# Designing an antibody Fv against a Pop8-like domain

An arginine, the only one in the binding site, projects from a helix lined with leucines and glutamines and flanked by loops carrying acidic and aromatic residues. The target is the ribonucleases P/MRP subunit Pop8-like domain-containing protein of Serendipita vermifera MAFF 305830. Nothing here comes from a binding experiment: every structure and outcome is computed.

Target: MPRSKTKPAHRDSLTRLRLTVTPPSKDELLLRQTIQQALEQTFGLSRAFTYFDFVVNETDSDEIVIQVATLDASYFTAALAAFSGHNTFSVKEQVDFLPED

Starting Fv: VH: EVQLQESGPSLVKPSQTLSLTCSVTGDSVTSTSWSWIRKFPGNKLEYMGYIQYTGGTNYHPSLKSRISITRDTSKNQHYLQLSSVTTEDTATYYCANSSTHYWGEGTLVTVSA VL: DIVLTQSPATLSVTPGDSVSLSCRASQSIGSVLHWYQQKSHESPRLLIKYASQRMSGIPSRFSGSGSGTDFTLSINSVETEDFGMYFCQQRQVLPLTFGGGTKLEIK

Structure prediction before any mutation:
Amino acid sequence: MPRSKTKPAHRDSLTRLRLTVTPPSKDELLLRQTIQQALEQTFGLSRAFTYFDFVVNETDSDEIVIQVATLDASYFTAALAAFSGHNTFSVKEQVDFLPED
Amino acid sequence: EVQLQESGPSLVKPSQTLSLTCSVTGDSVTSTSWSWIRKFPGNKLEYMGYIQYTGGTNYHPSLKSRISITRDTSKNQHYLQLSSVTTEDTATYYCANSSTHYWGEGTLVTVSA
Amino acid sequence: DIVLTQSPATLSVTPGDSVSLSCRASQSIGSVLHWYQQKSHESPRLLIKYASQRMSGIPSRFSGSGSGTDFTLSINSVETEDFGMYFCQQRQVLPLTFGGGTKLEIK
């Protein structure tokens, strides 16, 4: 068997997206449903429940931060940019990282 | 600081409508979504539903025919109405914000003949 | 509805013990699981959101882990103020549901 440990055995790469929401909201339940709706509008029901989590934002800012798998990040940015609904989203920052164990 | 307080009757007769008020201070009822949760005897928690800051509602399917969540922006309050109550609706009722990290103190409502 | 099964139902320990509380979901919920503490005569207190993100002001002896269907709340060196009820809650799929709770009590 080949040795499989040329890289650390950690989780897959993650991406944090810093978003501005208009009108402002930090209502995570509503925002989860809205983001799921955005994915469904652009990519159909099969994408509506793609993994993401909200990340604690320690700044006193109206921005929100979501964490997604890096492989899925383009689905989120495309869906949010195309979304036509009560809230609109703008991506302010995108940062990829490997999670620590 | 966000504070929530439930108020309403502690005793309701079967078949009547349970009506509770949540008073919010330190935030506006239009700035976020607001939830109702109840805790039955025996420590079972049930998420009853919420009202979105847009005014839309979402209810637990088992309660959908009996529940109404509304708000009054001028009083900074939101309300729970649960119709046709039975003794099985006896519980401590809490209001909370959407993320459920700010909770009211809870109010015990007993449904008894 | 997603059923959350918490075990054990009761956990009797001496202060200073380290413990793990289990929450198992009937289907995958990713990491969208919250942990709450409720002491007698108090409202629930959010300890950990999204499986592992400790809320501000929560002591570091509390930690959460897991994803998918199996989740754990760990308390390293239980203190006397930690006794009470612990609930998990999933927020991935409506209706939002809670587990049945674990009672942490003094031995």

Numbering is sequential along each chain. Binder residues are marked VH or VL, and the rest belong to the target. Initially, VH meets Asp27, Leu29, Leu30, Gln33, His86 and Asn87, while VL meets Glu28, Leu29, Arg32 and the stretch from Asp53 to Val56. Each round is compared with the reference, the best design up to that point.

## Round 1: VL R91M

VL R91M makes predicted binding stronger and enters the reference. In CDR-L3, VL Arg91 only grazes Leu29 and Arg32, whereas methionine rests against Leu29 and hydrogen bonds to Arg32 through its backbone. A neutral, flexible side chain probably suits the leucine and avoids placing two positive charges together.

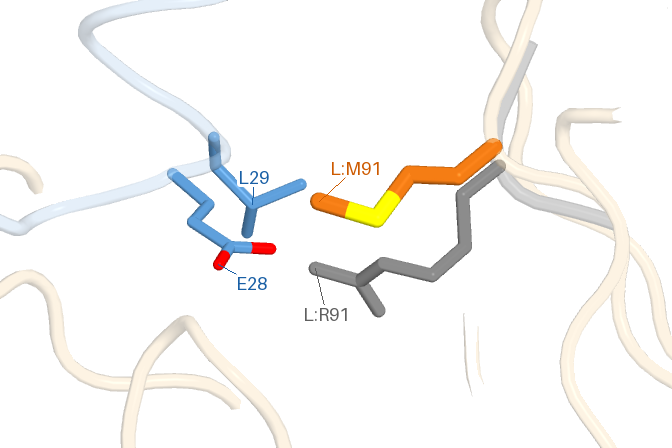
VL R91M near Glu28 and Leu29, with the old side chain gray, the new one orange and target residues blue. Here and below, any dashes link polar atoms that lie close in one sampled model; the text counts only contacts that most of the models share.

## Round 2: VH T32I, VH Y53F and VL L96S

With VH T32I, VH Y53F and VL L96S, the design ranks far worse and is dropped. In the reference, VH Tyr53 lies against Leu30 and hydrogen bonds to Asn87, while VH Thr32 and VL Leu96 brush Asp27 and Leu29, respectively. Phenylalanine lacks the hydroxyl for such a bond, but the variant has no reliable pose and the cause cannot be isolated.

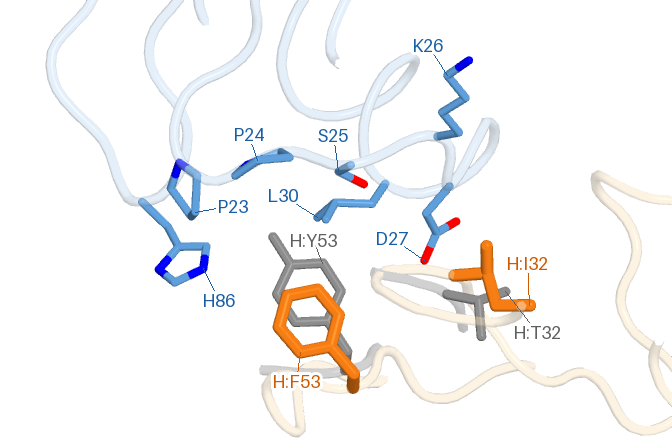
VH Y53F and T32I, overlaid on the earlier pose, near Pro23, Asp27, Leu30 and His86.

## Round 3: VL K49M and VL M91Y

VL K49M with VL M91Y brings a large predicted loss and is discarded. The first removes a framework salt bridge to Glu28, and the second puts a bulky ring where methionine fits against Leu29. Either could be responsible, since the modelled complex is too uncertain to read.

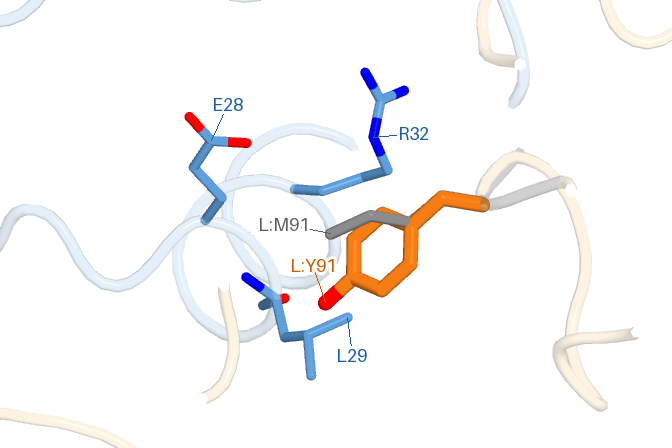
VL M91Y, overlaid on the earlier pose, near Glu28, Leu29 and Arg32.

## Round 4: VL Q92M

VL Q92M scores far below the reference and is not kept. VL Gln92 in CDR-L3 lies against Tyr51, with hydrogen bonds from its backbone to Gln36 and to the backbone of Phe49. The variant's position is uncertain, but methionine has similar length and no amide, suggesting that polarity matters here.

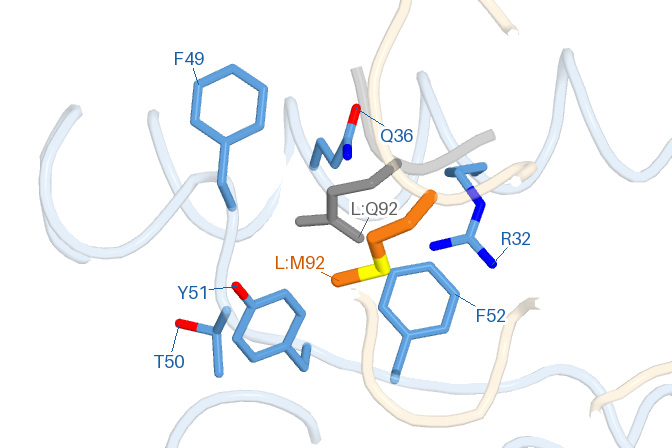
VL Q92M among Arg32, Gln36, Phe49 and Tyr51.

## Round 5: VL Y50R

Predicted binding is much weaker with VL Y50R, so the reference stands. VL Tyr50 in CDR-L2 hydrogen bonds to Arg32 and leans on Asp53 and Phe54. Arginine yields no dependable pose despite the acidic residues nearby, perhaps because it cannot replace the flat, hydroxyl-bearing ring.

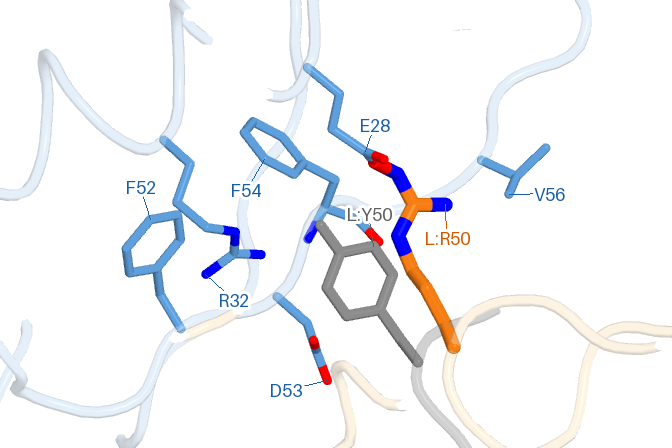
VL Y50R near Glu28, Arg32, Asp53 and Phe54.

## Round 6: VL S31V

VL S31V ranks far worse and is set aside. VL Ser31 in CDR-L1 hydrogen bonds to Asp53, which a valine side chain cannot do. A nonpolar group beside a carboxylate is a plausible cause, though the variant cannot be placed with confidence.

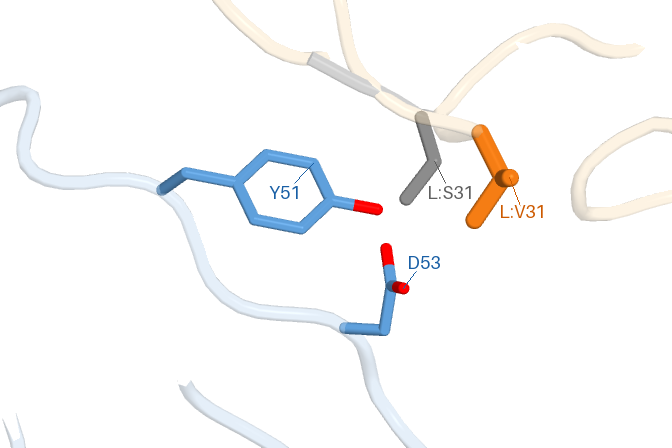
VL S31V beside Tyr51 and Asp53.

## Round 7: VL Y50L

A large predicted loss follows VL Y50L, leaving the reference unchanged. Leucine lacks both the hydroxyl that can bond to Arg32 and the ring that covers Asp53 and Phe54, and no trustworthy pose emerges. Together with round 5, this suggests that neither charge nor hydrophobic bulk substitutes for tyrosine.

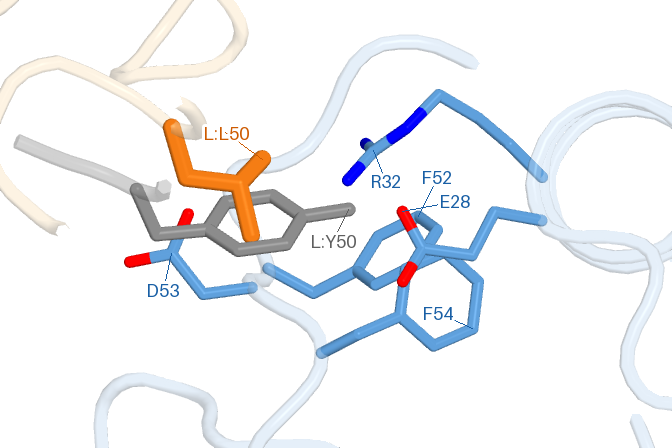
VL Y50L near Glu28, Arg32, Asp53 and Phe54.

## Round 8: VH Y50F and VL V93F

VH Y50F with VL V93F scores far above the reference, and both are carried forward. VL Val93 only skims Phe49, but phenylalanine spreads over Phe49, Thr50 and Tyr51, plausibly matching this aromatic loop. In CDR-H2, VH Phe50 keeps the contact with Leu29 and exchanges a hydrogen bond to Gln33 for packing. The pair gains even though the salt bridge from VL Lys49 to Glu28 disappears.

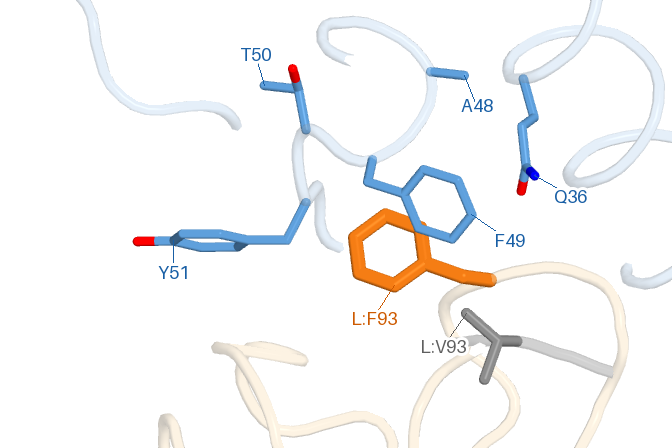
VL V93F beside Gln36, Phe49, Thr50 and Tyr51.

## Round 9: VH T54D, VH N58V and VL S28F

VH T54D, VH N58V and VL S28F give a predicted gain and form the new reference. In CDR-H2, VH Asp54 adds a hydrogen bond to the packing that threonine makes with His86, and VH Val58 takes over asparagine's contact with Gln33. VL Phe28 in CDR-L1 offers Tyr51 a ring in place of a small serine. VH Thr32 also picks up a hydrogen bond to Asp27. No single mutation can be credited.

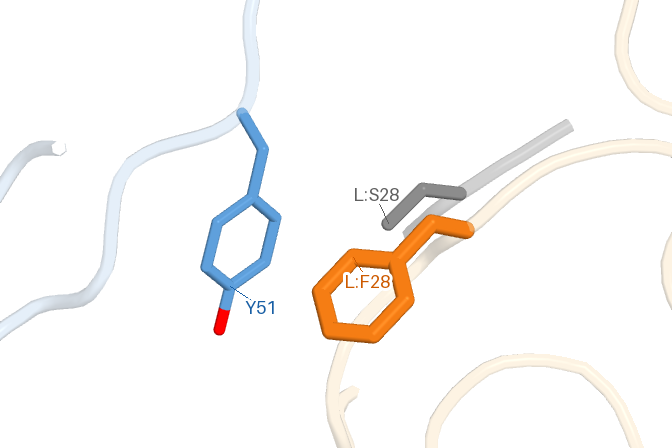
VL S28F next to Tyr51.

## Round 10: VH T32D and VH Y53R

The combination of VH T32D and VH Y53R ranks worse and is rejected. VH Thr32 bonds to Asp27 and VH Tyr53 covers Pro23 and Leu30, but neither replacement holds a lasting contact. Aspartate may be repelled by Asp27, and arginine is probably a poor partner for that nonpolar patch.

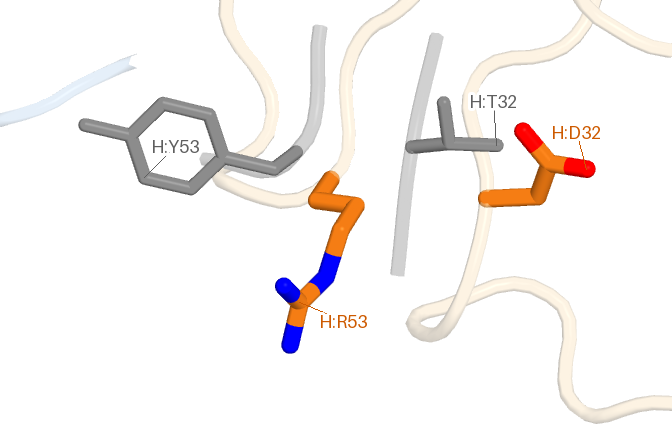
VH Y53R and T32D, with the old binder overlaid on the new pose and no target residue near enough to draw.

## Round 11: VL F93L

VL F93L makes predicted binding much weaker, so phenylalanine stays. Leucine touches Gln36 and Phe49 but gives up Thr50 and Tyr51. As the only mutation, it shows that this position matters to the prediction, probably because a broad ring is needed to span the loop.

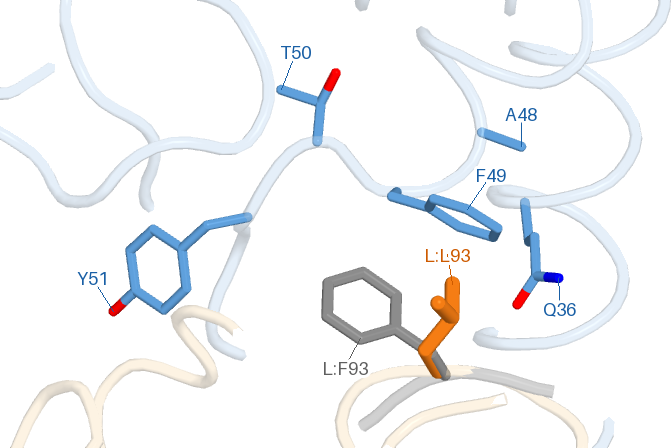
VL F93L beside Gln36, Phe49, Thr50 and Tyr51.

## Round 12: VH T32H and VH D54H

VH T32H with VH D54H scores about level with the reference and is not adopted. VH His32 trades threonine's hydrogen bond to Asp27 for a glancing contact, and VH His54 stays against His86 without aspartate's hydrogen bond. Neither bond appears essential, unless the histidines compensate in some other way.

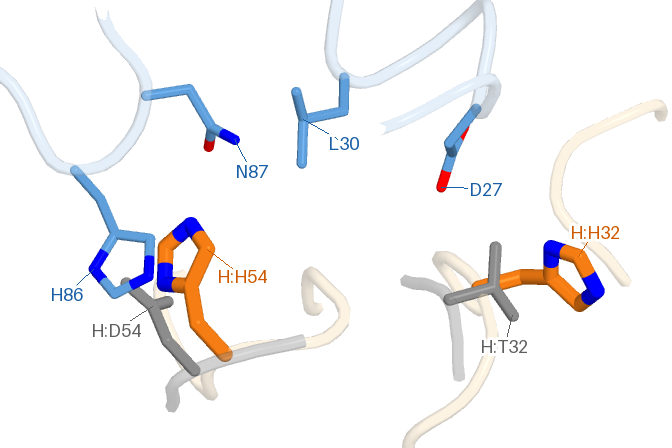
VH D54H and T32H near Asp27, Leu30, His86 and Asn87.

## Round 13: VH S33N

VH S33N causes a predicted loss and is left behind. VH Ser33 in CDR-H1 holds Asp27 through both side chain and backbone. Asparagine keeps a side-chain bond, but the backbone bond goes, as does the one from VH Thr32. The longer residue may push the loop away from Asp27.

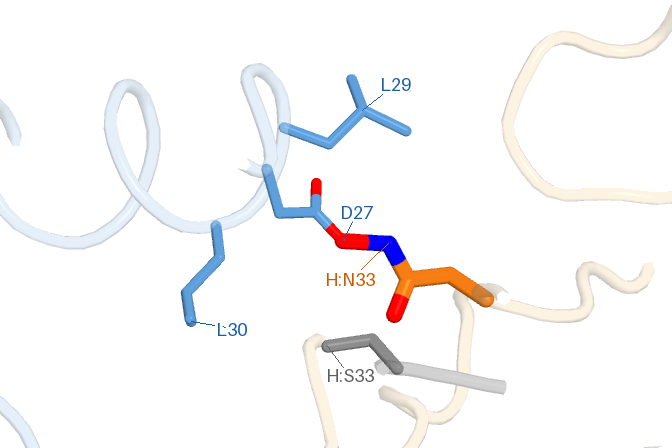
VH S33N near Asp27, Leu29 and Leu30.

## Round 14: VL V32W and VL M91Q

VL V32W with VL M91Q ranks far worse, and neither is retained. VL Val32 in CDR-L1 simply rests on Arg32, while tryptophan also reaches Glu28, Tyr51, Asp53 and Phe54. VL Gln91 keeps methionine's contacts and adds a hydrogen bond to Glu28. However, VH Thr32 and the VH Ser33 backbone release Asp27, so the added bulk may shift the whole Fv.

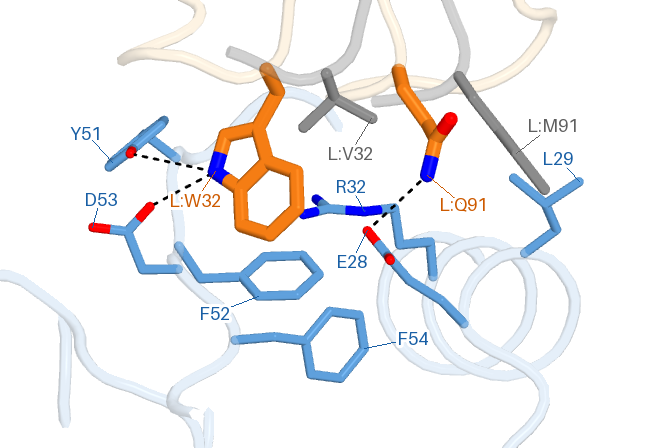
VL V32W and M91Q near Glu28, Leu29, Arg32, Tyr51 and Asp53.

## Round 15: VH S98N, VH H101E and VL L94F

Predicted binding is stronger with VH S98N, VH H101E and VL L94F, and all three join the reference. In CDR-H3, VH Asn98 keeps serine's contact with Leu29 and adds packing and a hydrogen bond with Asp27, a natural partner for an amide. VL Phe94 preserves leucine's packing on Gln33 and backbone bond to Gln36 but leaves Arg32. VH position 101 has no stable target contact before or after, so contacts cannot explain any part it plays. The individual contributions remain unresolved.

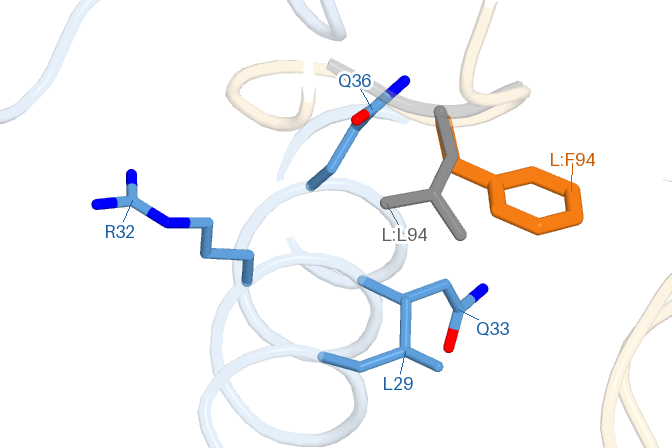
VL L94F near Leu29, Arg32, Gln33 and Gln36.

## Round 16: VL V32Q, VL Q92S and VL F93V

VL V32Q, VL Q92S and VL F93V together score far below the reference and are discarded. VL Gln32 forms hydrogen bonds to Arg32 and Asp53 that valine cannot. However, VL Ser92 loses glutamine's hold on Tyr51 and the Phe52 backbone, and VL Val93 retreats from Gln36, Thr50 and Tyr51 to touch only Phe49. Thinner coverage of the aromatic loop probably outweighs the new bonds.

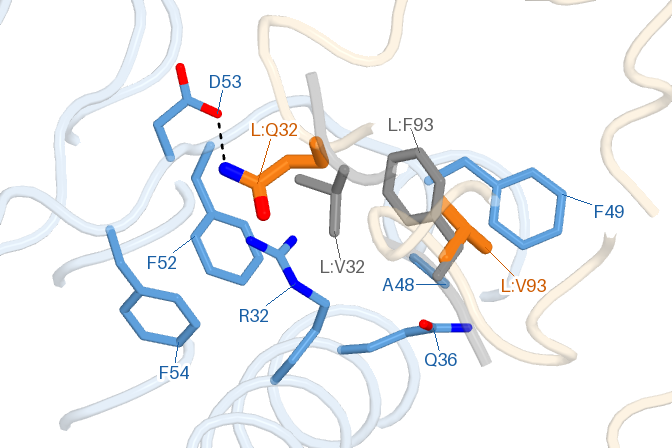
VL F93V and V32Q near Arg32, Gln36, Phe49 and Asp53.

## Round 17: VH T32V and VL F93V

VH T32V with VL F93V produces a large predicted loss, and the reference holds. VH Val32 has no hydroxyl for Asp27 and loses touch with the target, while VL Val93 again reaches only Phe49. VH Tyr53 also leaves Pro23 and Leu30. The loss is consistent with round 11, though both mutations may contribute.

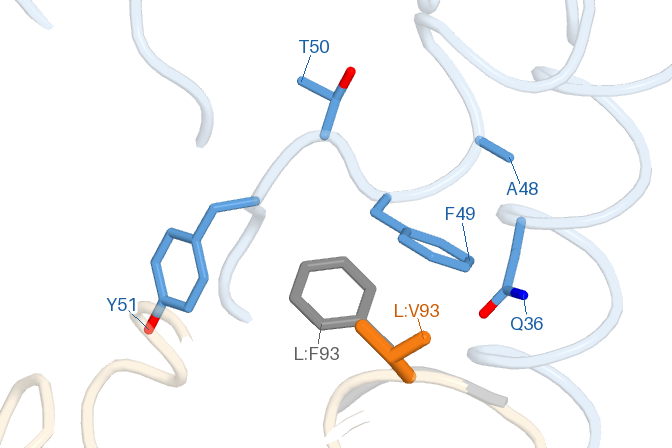
VL F93V beside Gln36, Phe49, Thr50 and Tyr51.

## The final design

The best design overall comes from round 15. It ranks far better than the start and has a confidently predicted interface. It carries VH Y50F, T54D, N58V, S98N and H101E, with VL S28F, R91M, V93F and L94F.

Final Fv: VH: EVQLQESGPSLVKPSQTLSLTCSVTGDSVTSTSWSWIRKFPGNKLEYMGFIQYDGGTVYHPSLKSRISITRDTSKNQHYLQLSSVTTEDTATYYCANNSTEYWGEGTLVTVSA VL: DIVLTQSPATLSVTPGDSVSLSCRASQFIGSVLHWYQQKSHESPRLLIKYASQRMSGIPSRFSGSGSGTDFTLSINSVETEDFGMYFCQQMQFFPLTFGGGTKLEIK

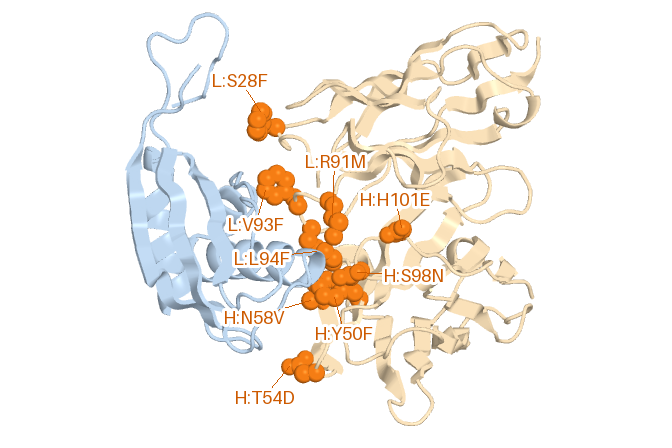
The final complex, with the target pale blue, the binder pale orange and side chains that differ from the start as orange spheres.

## What the target wants from a binder

The predictions favor aromatic coverage of the loop from Phe49 to Tyr51, most clearly by phenylalanine at VL 93, with VL Gln92 supplying hydrogen bonds alongside. They also favor tyrosine at VL 50, by Glu28 and Arg32, and methionine over arginine at VL 91, against Leu29. In the best model, VH Phe50 and Tyr53 cover the Leu29 and Leu30 patch, while the small polar VH Thr32, Ser33 and Asn98 surround Asp27.

The single mutations predicted to weaken binding argue against leucine at VL 93, methionine at VL 92, arginine or leucine at VL 50, valine at VL 31 and asparagine at VH 33. Combined mutations suggest, less firmly, avoiding charge at VH 32 and 53 and bulk at VL 32. Extra contacts are no guarantee of a predicted gain when they come at the expense of Asp27 or the aromatic loop.